Q: Which surface does this nanobody cover on its target, a cyclic nucleotide-binding domain-containing protein from Mycobacteriaceae?

Target: MDVDIESNAEDARRLREFSAFDAFSDAELERVVEAAQRISQSVPWPLIREQTPSDACYILLRGEAGVYVGRDRIAVLRPGEVIGESALRRGKLRSATVTTTGPAEVLRIGRDDLARLLDEFPALRETMEATTARHVPVAQPPKPKPERSPLNASAPTEVVERFEQAAAAAGVSVGAALEDALTQWIDRNQ

Starting nanobody: EVQLVESGGGLVQPGGSLRLSCAASGRTFDILIMGWYRQAPGKGRELVAGIIVISGSSGYADSVKGRFTISRDNAKNTLYLQMNSLRPEDTAVYYCAFIGLYGYSSDPDDYDYWGQGTLVTVSS

Co-folded model of the target and the binder:
């Protein structure tokens, strides 16, 4: 017996238990599960981080996830909830951070597979949009940030490329890395 | 500029205990998760334990649950991993990480911090 087929059947039966999927046929639930990658994790870890491009959505099968806007926890997600679709369709960045808070099982559906499923299943699109609207606040005007100015300068190409690579390796934007470098230089030179 | 520095690794007999520490060299901002991962020779990285800073909720990999305890000292901004009942399979380089609330972006508040690692060897 193919273990993947039994596991998919179990996941499809699990999805059926959630009211969010009441409108789906058994065939549609099977298609969703087949397109997904199951992730099981006992250590808290972010699924989605605020201000990042959307690359996937998630369906929470077991466990709990916290939703944060800035430092504020604004919601706790329960099994059956769909996480993280709305930004893909509008080209917007993620408006909140979502992290598992302990042991959890999720289905991950990557961007290309999600796009195909959304075109095929209007019920999935509606479910994801409703869940997202309920748990992630409508974008609000950002708080004022410090004035920012462009800095126009040049440096040897090799140095610029190494700087960009170091920023990427550290997981920060080039702008953030530059600001840090400038601040350190200023500190050393009074 | 902020560096995470691990300490407390070393050689220990099976069944023994070690306590790992992780401290930041400077101020950290907007941290979501503080955690430990490890990498054994010839193997991929494994998440070992983590704490969500705001709520205090913690979790452990199944391989260490019941034997390892993650904690932090709020006053010193230090993360700890108490490792009890150590086994040869726990031999690895252990790294701490502070994972920011935000991902990468042009916003200077987006920070992830990574450590350099400390070696733990469990052997007779």
């Amino acid at each position: 017996m193919d273990v993947d087929i039994e596991s998919n059947a179990e996941d499809a039966r699990r999805l059926r238990e959630f009211s969010a999927f009441d409108a789906f046929s058994d065939a549609e639930l099977e298609r969703v599960v087949e397109a997904a990658q199951r992730i099981s994790q006992s250590v808290p870890w972010p699924l989605i981080r605020e201000q990042t491009p959307s690359d996937a959505c998630y369906i929470l099968l077991r466990g709990e996830a916290g939703v944060y806007v800035g430092r504020d926890r604004i919601a706790v997600l329960r099994p059956g909830e769909v996480i993280g679709e709305s930004a893909l369709r509008r080209g917007k960045l993620r408006s909140a951070t979502v992290t598992t808070t302990g042991p959890a099982e999720v289905l991950r559906i990557g961007r290309d597979d999600l796009a195909r499923l959304l075109d095929e299943f209007p019920a999935l699109r509606e479910t994801m949009e409703a869940t997202t609207a309920r748990h992630v606040p409508v974008a609000q005007p950002p708080k004022p940030k410090p004035e920012r100015s462009p800095l126009n300068a040049s440096a040897p190409t090799e140095v610029v490329e190494r700087f960009e690579q170091a920023a990427a390796a550290a997981g920060v934007s080039v702008g953030a890395a530059l600001e840090d470098a400038l601040t350190q230089w200023i500190d050393r030179n009074q | 500029e902020v560096q995470l520095v691990e300490s407390g690794g070393g050689l220990v007999q099976p069944g023994g205990s070690l306590r790992l520490s992780c401290a930041a060299s400077g101020r950290t901002f907007d941290i979501l998760i503080m955690g430990w991962y490890r990498q054994a020779p010839g193997k991929g990285r494994e998440l070992v334990a983590g704490i969500i800073v705001i709520s205090g909720s913690s979790g452990y990999a199944d391989s260490v649950k019941g034997r390892f305890t993650i904690s932090r000292d709020n006053a010193k901004n230090t993360l700890y991993l108490q490792m009890n009942s150590l086994r040869p399979e726990d031999t690895a380089v252990y790294y701490c990480a502070f994972i920011g609330l935000y991902g990468y972006s042009s916003d200077p508040d987006d920070y992830d911090y990574w450590g350099q690692g400390t070696l733990v060897t469990v052997s007779s």

A: It covers a patch of loops and strands. The target's hydrophobic V43, P44, W45 and P46 meet binder I33, L47, I52 and I99. Target R49 and R71 form salt bridges with binder D112 and D30, respectively. Numbering runs sequentially along each chain, without an antibody scheme. Every structure and binding effect here is computed rather than measured.

Q: Do the CDR3 mutations G103W+D112W raise binding?

A: They don't; predicted binding falls sharply. Binder G103 starts with a backbone hydrogen bond to target E50, and the binder's D112 pairs with target R49. The candidate has no reliable placement, so its contacts are unknown, but tryptophan cannot supply a salt bridge.

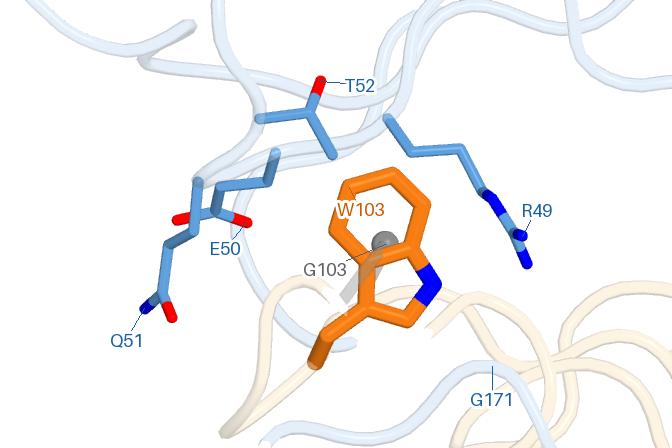
G103W is laid onto the earlier pose near target R49, E50 and Q51, with the old residue gray, the new one orange and the target blue. The close-ups each come from a single predicted structure, whose polar contacts are dashed; the text counts only contacts that most of the models share.

Q: Say we engineer in S55G+I99F+S105G+D110A. Gain, loss or no real change?

A: A predicted gain, making this the working design. In CDR3, I99 lies against target W45 and P46, whereas F99 lies against P46 and R49, perhaps because a flat ring suits both proline and arginine. Binder A110 newly grazes target R49, G105 gives up a faint contact with target Q51, and binder position 55 stays free. The pose also shifts, losing hydrogen bonds to target E50 and T97, so no single mutation earns the credit.

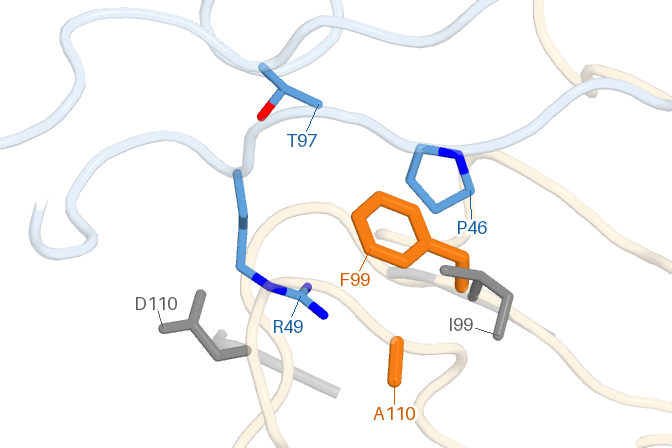
I99F and D110A appear by target P46, R49 and T97, with the old binder laid onto the new pose.

Q: Is the interaction likely to be reinforced by P108E+D112Y?

A: No, likely undermined, and badly. In CDR3, P108 rests on target T52 and D112 pairs with target R49. Neither replacement holds a contact, and the pose moves. Both candidates lacking D112 fare poorly, suggesting that its charge matters, though neither changes it alone.

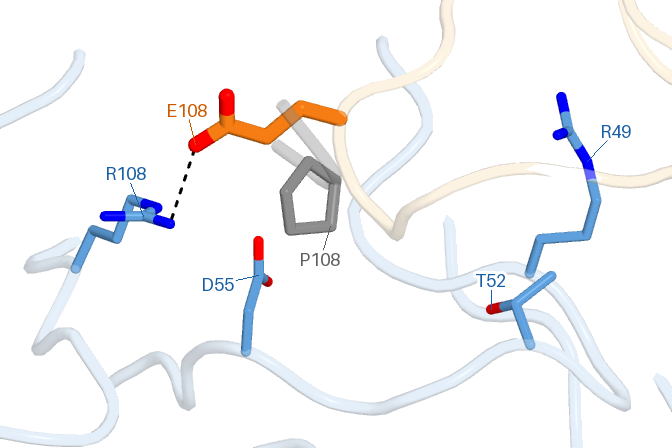
P108E is shown with target R49, T52 and D55.

Q: Would you keep G26A+L32P+I52F+Y111W or drop it?

A: Drop it; modelled binding suffers greatly. Binder G26 has no stable contact, but L32 meets target Y68, I52 meets target P44 and T101, and Y111 lies along target P44 to P46. No dependable pose emerges. Proline might distort CDR1, or the larger rings might crowd the interface.

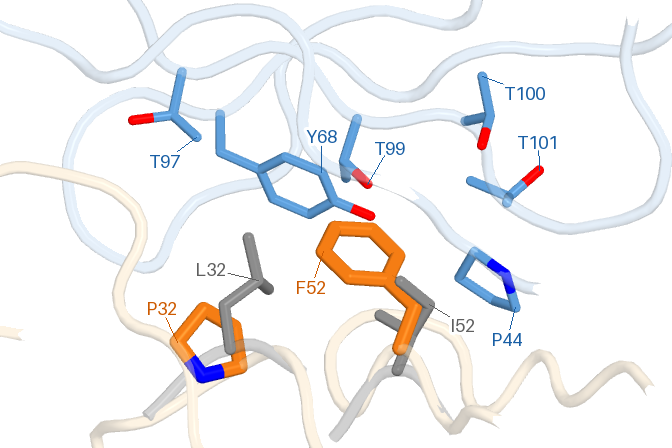
I52F and L32P are laid onto the earlier pose near target P44, Y68 and T101.

Q: Does I33W+G50L raise binding?

A: It doesn't; predicted binding drops steeply, with no convincing pose. In CDR1, I33 sits on target P46 and T99, while G50 in CDR2 skims target V43 and P44. Both mutations add bulk by the same stretch, so crowding is plausible, but the blame cannot be divided.

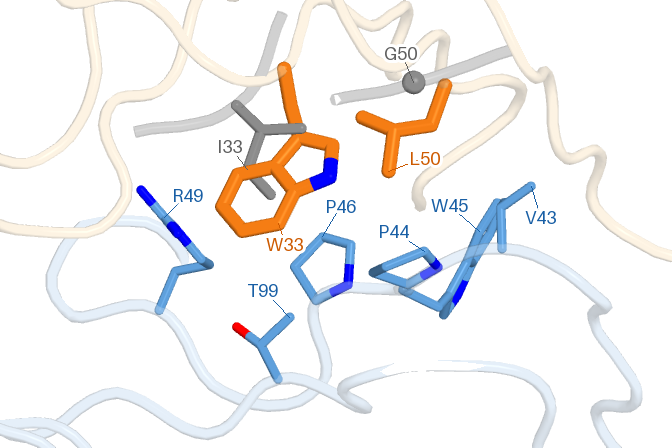
I33W and G50L are shown beside target V43 through P46 and T99.

Q: Suppose we introduce I54L+S58G+L101Q+Y104F. Gain, loss or no real change?

A: No real change is predicted, so the working design stands. Leucine at binder position 54 covers target Y68 as isoleucine does. Binder G58 trades a light touch on target P44 for a backbone hydrogen bond with target T101. In CDR3, Q101 keeps contact with target T97 and swaps packing against target R71 for a hydrogen bond to the neighbouring G70 backbone. Binder position 104 stays unengaged. New hydrogen bonds need not bring a net benefit.

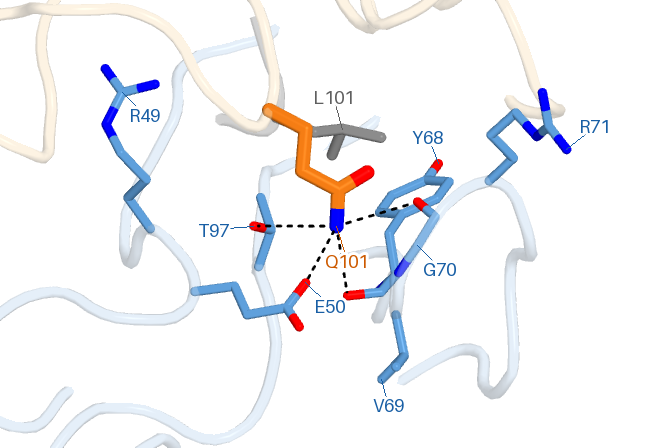
L101Q appears by target G70, R71 and T97, with the old binder laid onto the new pose.

Q: Is R27S+S58R+G103D likely to reinforce the interaction?

A: No, it is likely left as is, and these mutations aren't carried forward. Binder position 27 loses a faint contact with target A170, and position 58 remains marginal, near target P44 and T101. Binder D103 makes a backbone hydrogen bond to target R49, which glycine only brushes, but its charge forms no salt bridge.

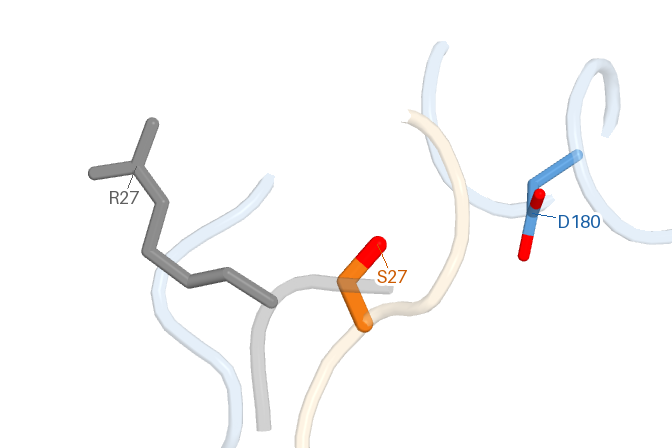
R27S appears with target D180, with the old binder laid onto the new pose.

Q: Keep or drop R27L+I33T+G103R+P108I?

A: Drop it; computed binding is far weaker, and no pose is trustworthy. Binder R27 and G103 have only glancing contacts, whereas I33 engages target P46 and T99, and P108 engages target T52. A smaller, polar threonine may cover that proline poorly, and an added arginine may repel target R49.

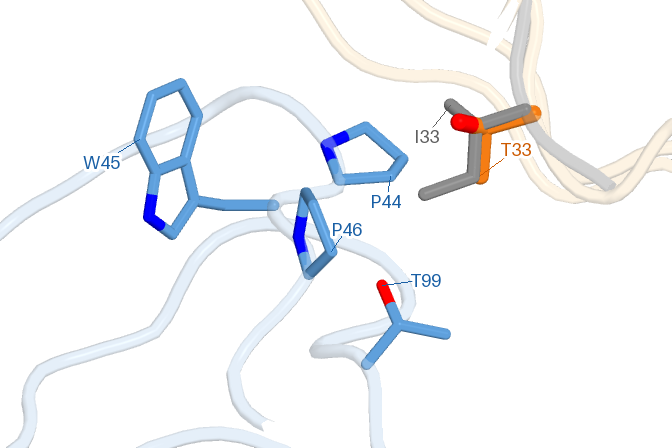
I33T is laid onto the earlier pose near target W45, P46 and T99.

Q: Say whether D109K+Y111H raises binding.

A: It doesn't; it lowers predicted binding. In CDR3, Y111 hydrogen-bonds to the target's P44 backbone and lies against its W45 and P46, and histidine retains none of this. Binder K109 loses light contacts with target L47 and I48, and binder F99 leaves target R49. Contacts gained with target Q41, T97 and T99 apparently don't compensate.

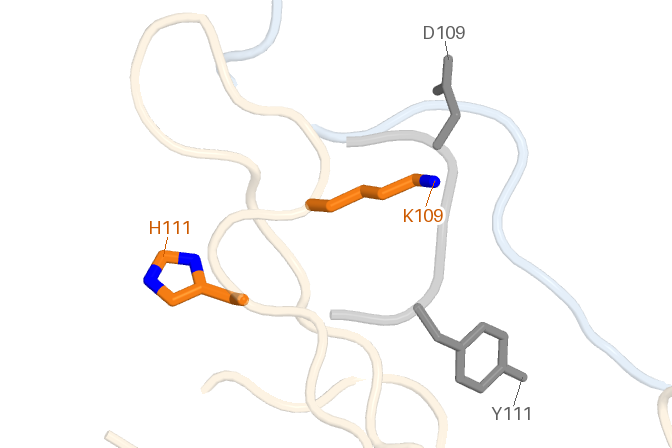
D109K and Y111H appear with the old binder laid onto the new pose and no target residue near enough to draw.

Q: Say we build in T28D+G59A+Y102K+P108L. Gain, loss or no real change?

A: A large predicted loss, without a reliable pose. Binder T28 is free, and G59 skims target S42 to P44, where even a methyl group might crowd. In CDR3, Y102 rests on target G70 and P108 on target T52, so removing those rings could also contribute.

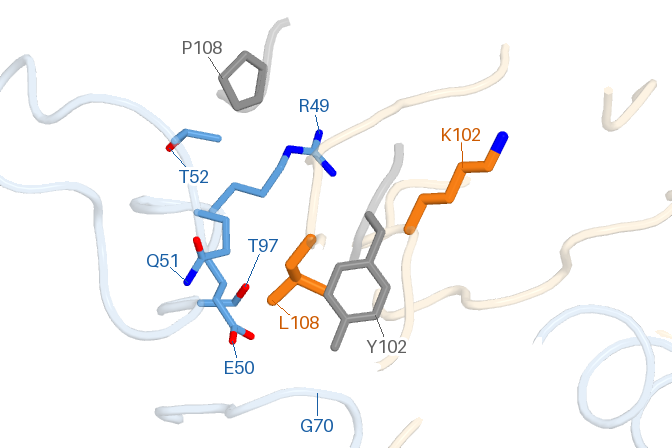
P108L and Y102K are laid onto the earlier pose near target E50, T52 and G70.

Q: Is the interaction likely to be strengthened by F99D+G103Q+Y111V?

A: No, likely much weakened. Binder D99 replaces ring packing against target P46 and R49 with a backbone hydrogen bond to that arginine, and V111 loses tyrosine's hold on target P44 to P46. In the shifted pose, binder Q103 moves from grazing target R49 to engaging Q41 and W45, while binder I54 leaves target Y68. Removing both aromatic rings may cost more than the new contacts return.

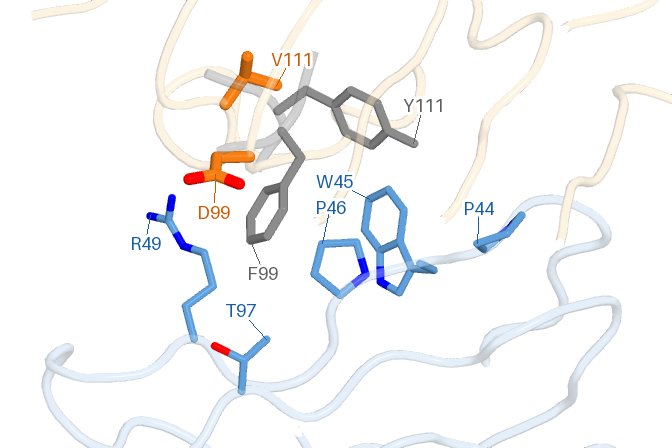
F99D and Y111V are shown with target P44, W45, P46 and R49.

Q: Would you keep G26L+R27T+F29D+I33W, all in CDR1?

A: Either way; predicted binding hardly shifts, so the working design stays. As the pose adjusts, binder W33 keeps target P46, exchanges T99 for W45 and hydrogen-bonds to the P44 backbone. Binder D29 retains a backbone bond to target R71 but loses the ring's packing, and binder L26 and T27 are unengaged. Tryptophan can therefore fit at 33, which casts suspicion on G50L, or the combination, in I33W+G50L.

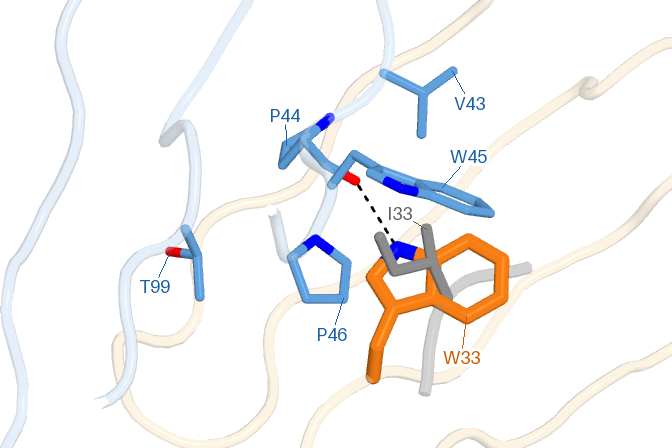
I33W is shown with target P44, W45, P46 and T99.

Q: With I33F+S106E+Y111D, is there a gain, a loss or no real change?

A: A modelled gain, and this becomes the working design. Binder F33 keeps target P46 but releases T99, and binder position 106 remains free. Binder D111 abandons tyrosine's contacts with target P44 to P46 for a salt bridge with target K145, so that ring is dispensable here. The pose shifts, bringing binder L32 onto target P46 as F99 leaves it, and placing binder R27 near the like charge of target K145. The benefit may come from the whole rearrangement.

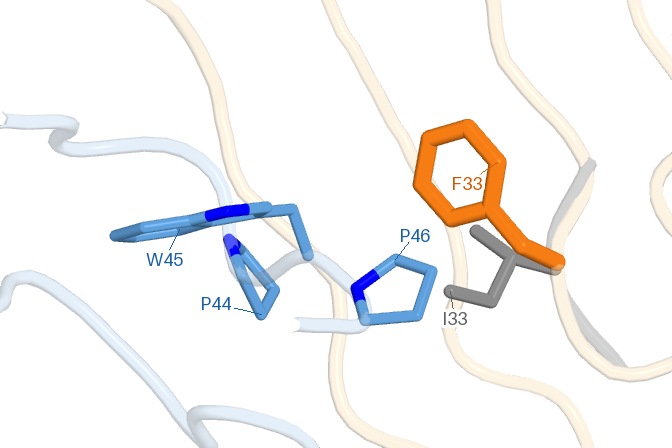
I33F appears by target P44, W45 and P46, with the old binder laid onto the new pose.

Q: Is G56D+P108Q likely to reinforce the interaction?

A: Yes, likely reinforced, and both mutations join the working design. Binder position 56 has no stable contact before or after. In CDR3, P108 lies on target T52 and P53, whereas Q108 lies against target K145, which loses its salt bridge to binder D111. Binder S57 lets go of target P44 and T101, but framework Q3 gains target V172 and A176, and framework S25 gains target D180. That reach onto a target helix may explain the improvement.

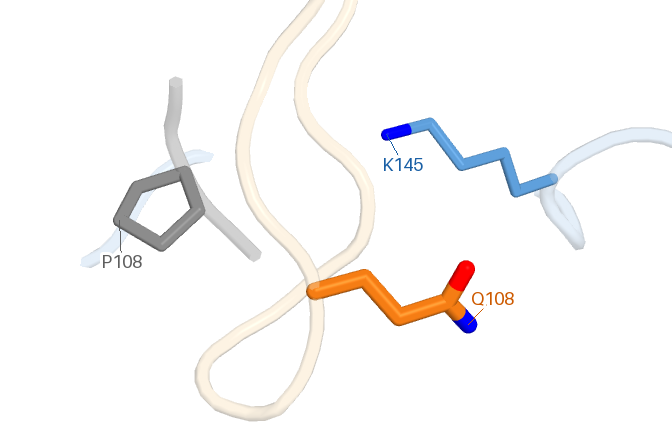
P108Q appears by target K145, with the old binder laid onto the new pose.

Q: Would you keep or drop Y102F+G103S?

A: Drop it; predicted binding suffers. Binder Y102 contacts target E50, G70 and K143; without its hydroxyl, the ring meets E50 and Q51. Binder G103 has by now regained its backbone hydrogen bond with target E50, which serine merely grazes. The framework contacts with target V172, A176 and D180 also vanish, suggesting that small CDR3 changes affect how the whole binder sits.

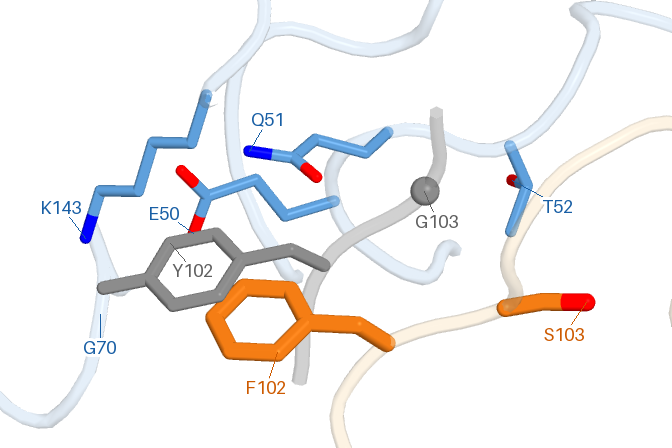
Y102F and G103S are shown with target E50, Q51, G70 and K143.

Q: Does I52W+G55N in CDR2 raise binding?

A: It doesn't; expected binding falls a long way, with no credible pose. Binder I52 nestles against target P44, W45 and T99, while G55 brushes target Y68. As with I52F, a large ring may not fit, though both come with other mutations.

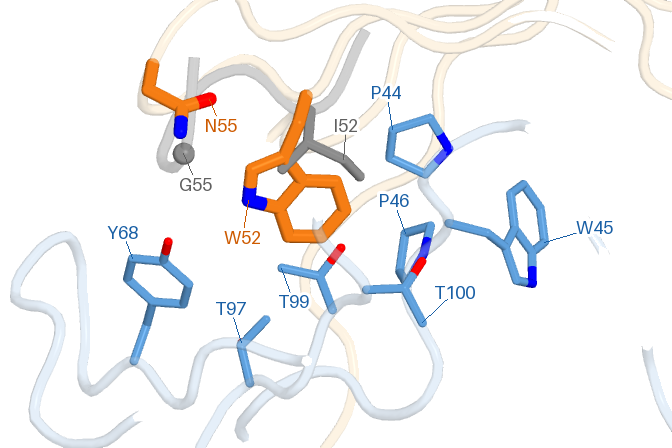
I52W and G55N are laid onto the earlier pose near target P44, W45, Y68 and T99.

Q: Say we add S58R+G103T+Y104K+D109A. Gain, loss or no real change?

A: A predicted loss. Binder G103, Y104 and D109 make backbone hydrogen bonds with target E50, Q51 and K145, respectively, and all disappear. Binder T103 leans on target R49 and T52 instead. Lysine only grazes target K145, where tyrosine spans P144 to P146, a proline-rich surface that probably suits a ring. Binder position 58 stays marginal, and the framework contacts around the target helix are lost.

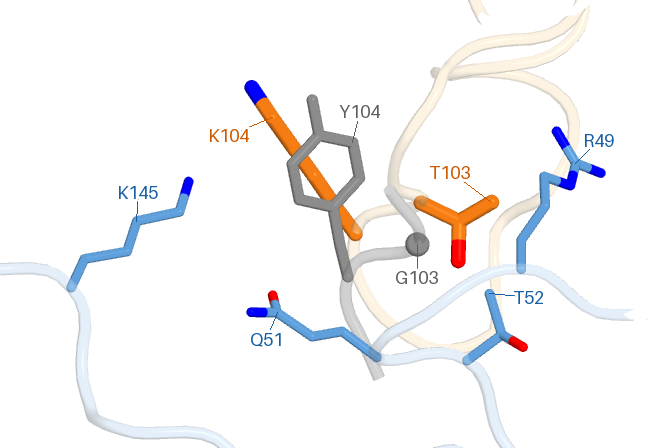
G103T and Y104K appear by target R49, Q51, T52 and K145, with the old binder laid onto the new pose.

Q: Is the interaction likely to be reinforced by G26D+G55R+S58T+A110K?

A: No, likely undermined severely. Binder D26 loses glycine's backbone hydrogen bond with target A176. The pose shifts, and binder position 55 goes from brushing target Y68 to a salt bridge with target D180, while Q3 and S25 of the framework lose their hold there. Binder T58 skims target V43 instead of P44, and K110 loses a faint contact with target R49. The new salt bridge apparently cannot offset the rest.

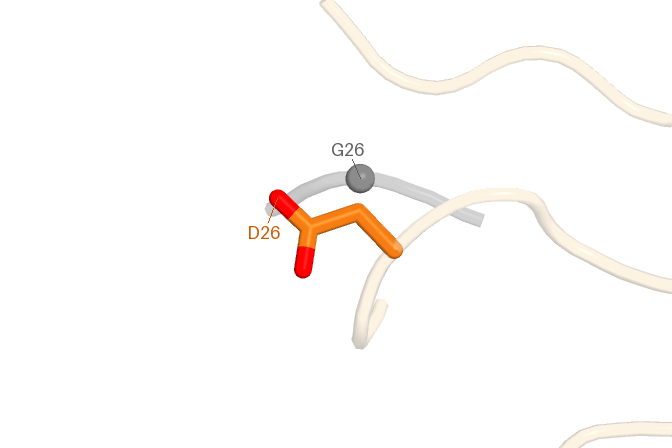
G26D appears with the old binder laid onto the new pose and no target residue near enough to draw.

Q: Which design comes out best overall?

A: The one carrying S55G+I99F+S105G+D110A, I33F+S106E+Y111D and G56D+P108Q. It is predicted to bind far better than the start, with a confidently modelled interface.

Final nanobody: EVQLVESGGGLVQPGGSLRLSCAASGRTFDILFMGWYRQAPGKGRELVAGIIVIGDSSGYADSVKGRFTISRDNAKNTLYLQMNSLRPEDTAVYYCAFFGLYGYGEDQDADDYWGQGTLVTVSS

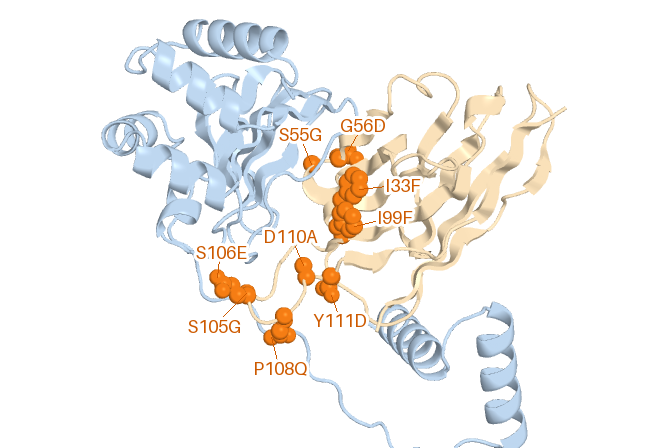
The whole final complex shows the target in pale blue and the binder in pale orange, with side chains that differ from the start as orange spheres.

Q: What does this target want from a binder?

A: The predictions favor hydrophobic cover for target V43 to P46, supplied by binder L32, F33, L47 and I52, with binder I54 on target Y68. They favor acidic side chains at binder 30 and 112, facing target R71 and R49. In CDR3, they favor tyrosines at 102 and 104, reaching the target's K143 to P146 loop, and glycines at 103 and 105, whose backbones pair with target E50 and Q51. Binder Q3, S25 and G26 extend the interface onto the helix around target A176 and D180.

Because the mutations come in groups, rules for single positions are inferences. The predictions argue against added bulk at binder 50 and 52, replacing D112, or disturbing Y102 to Y104 once that segment is engaged. They also discourage trading established packing and backbone contacts for an isolated new hydrogen bond or salt bridge unless the surrounding fit improves too.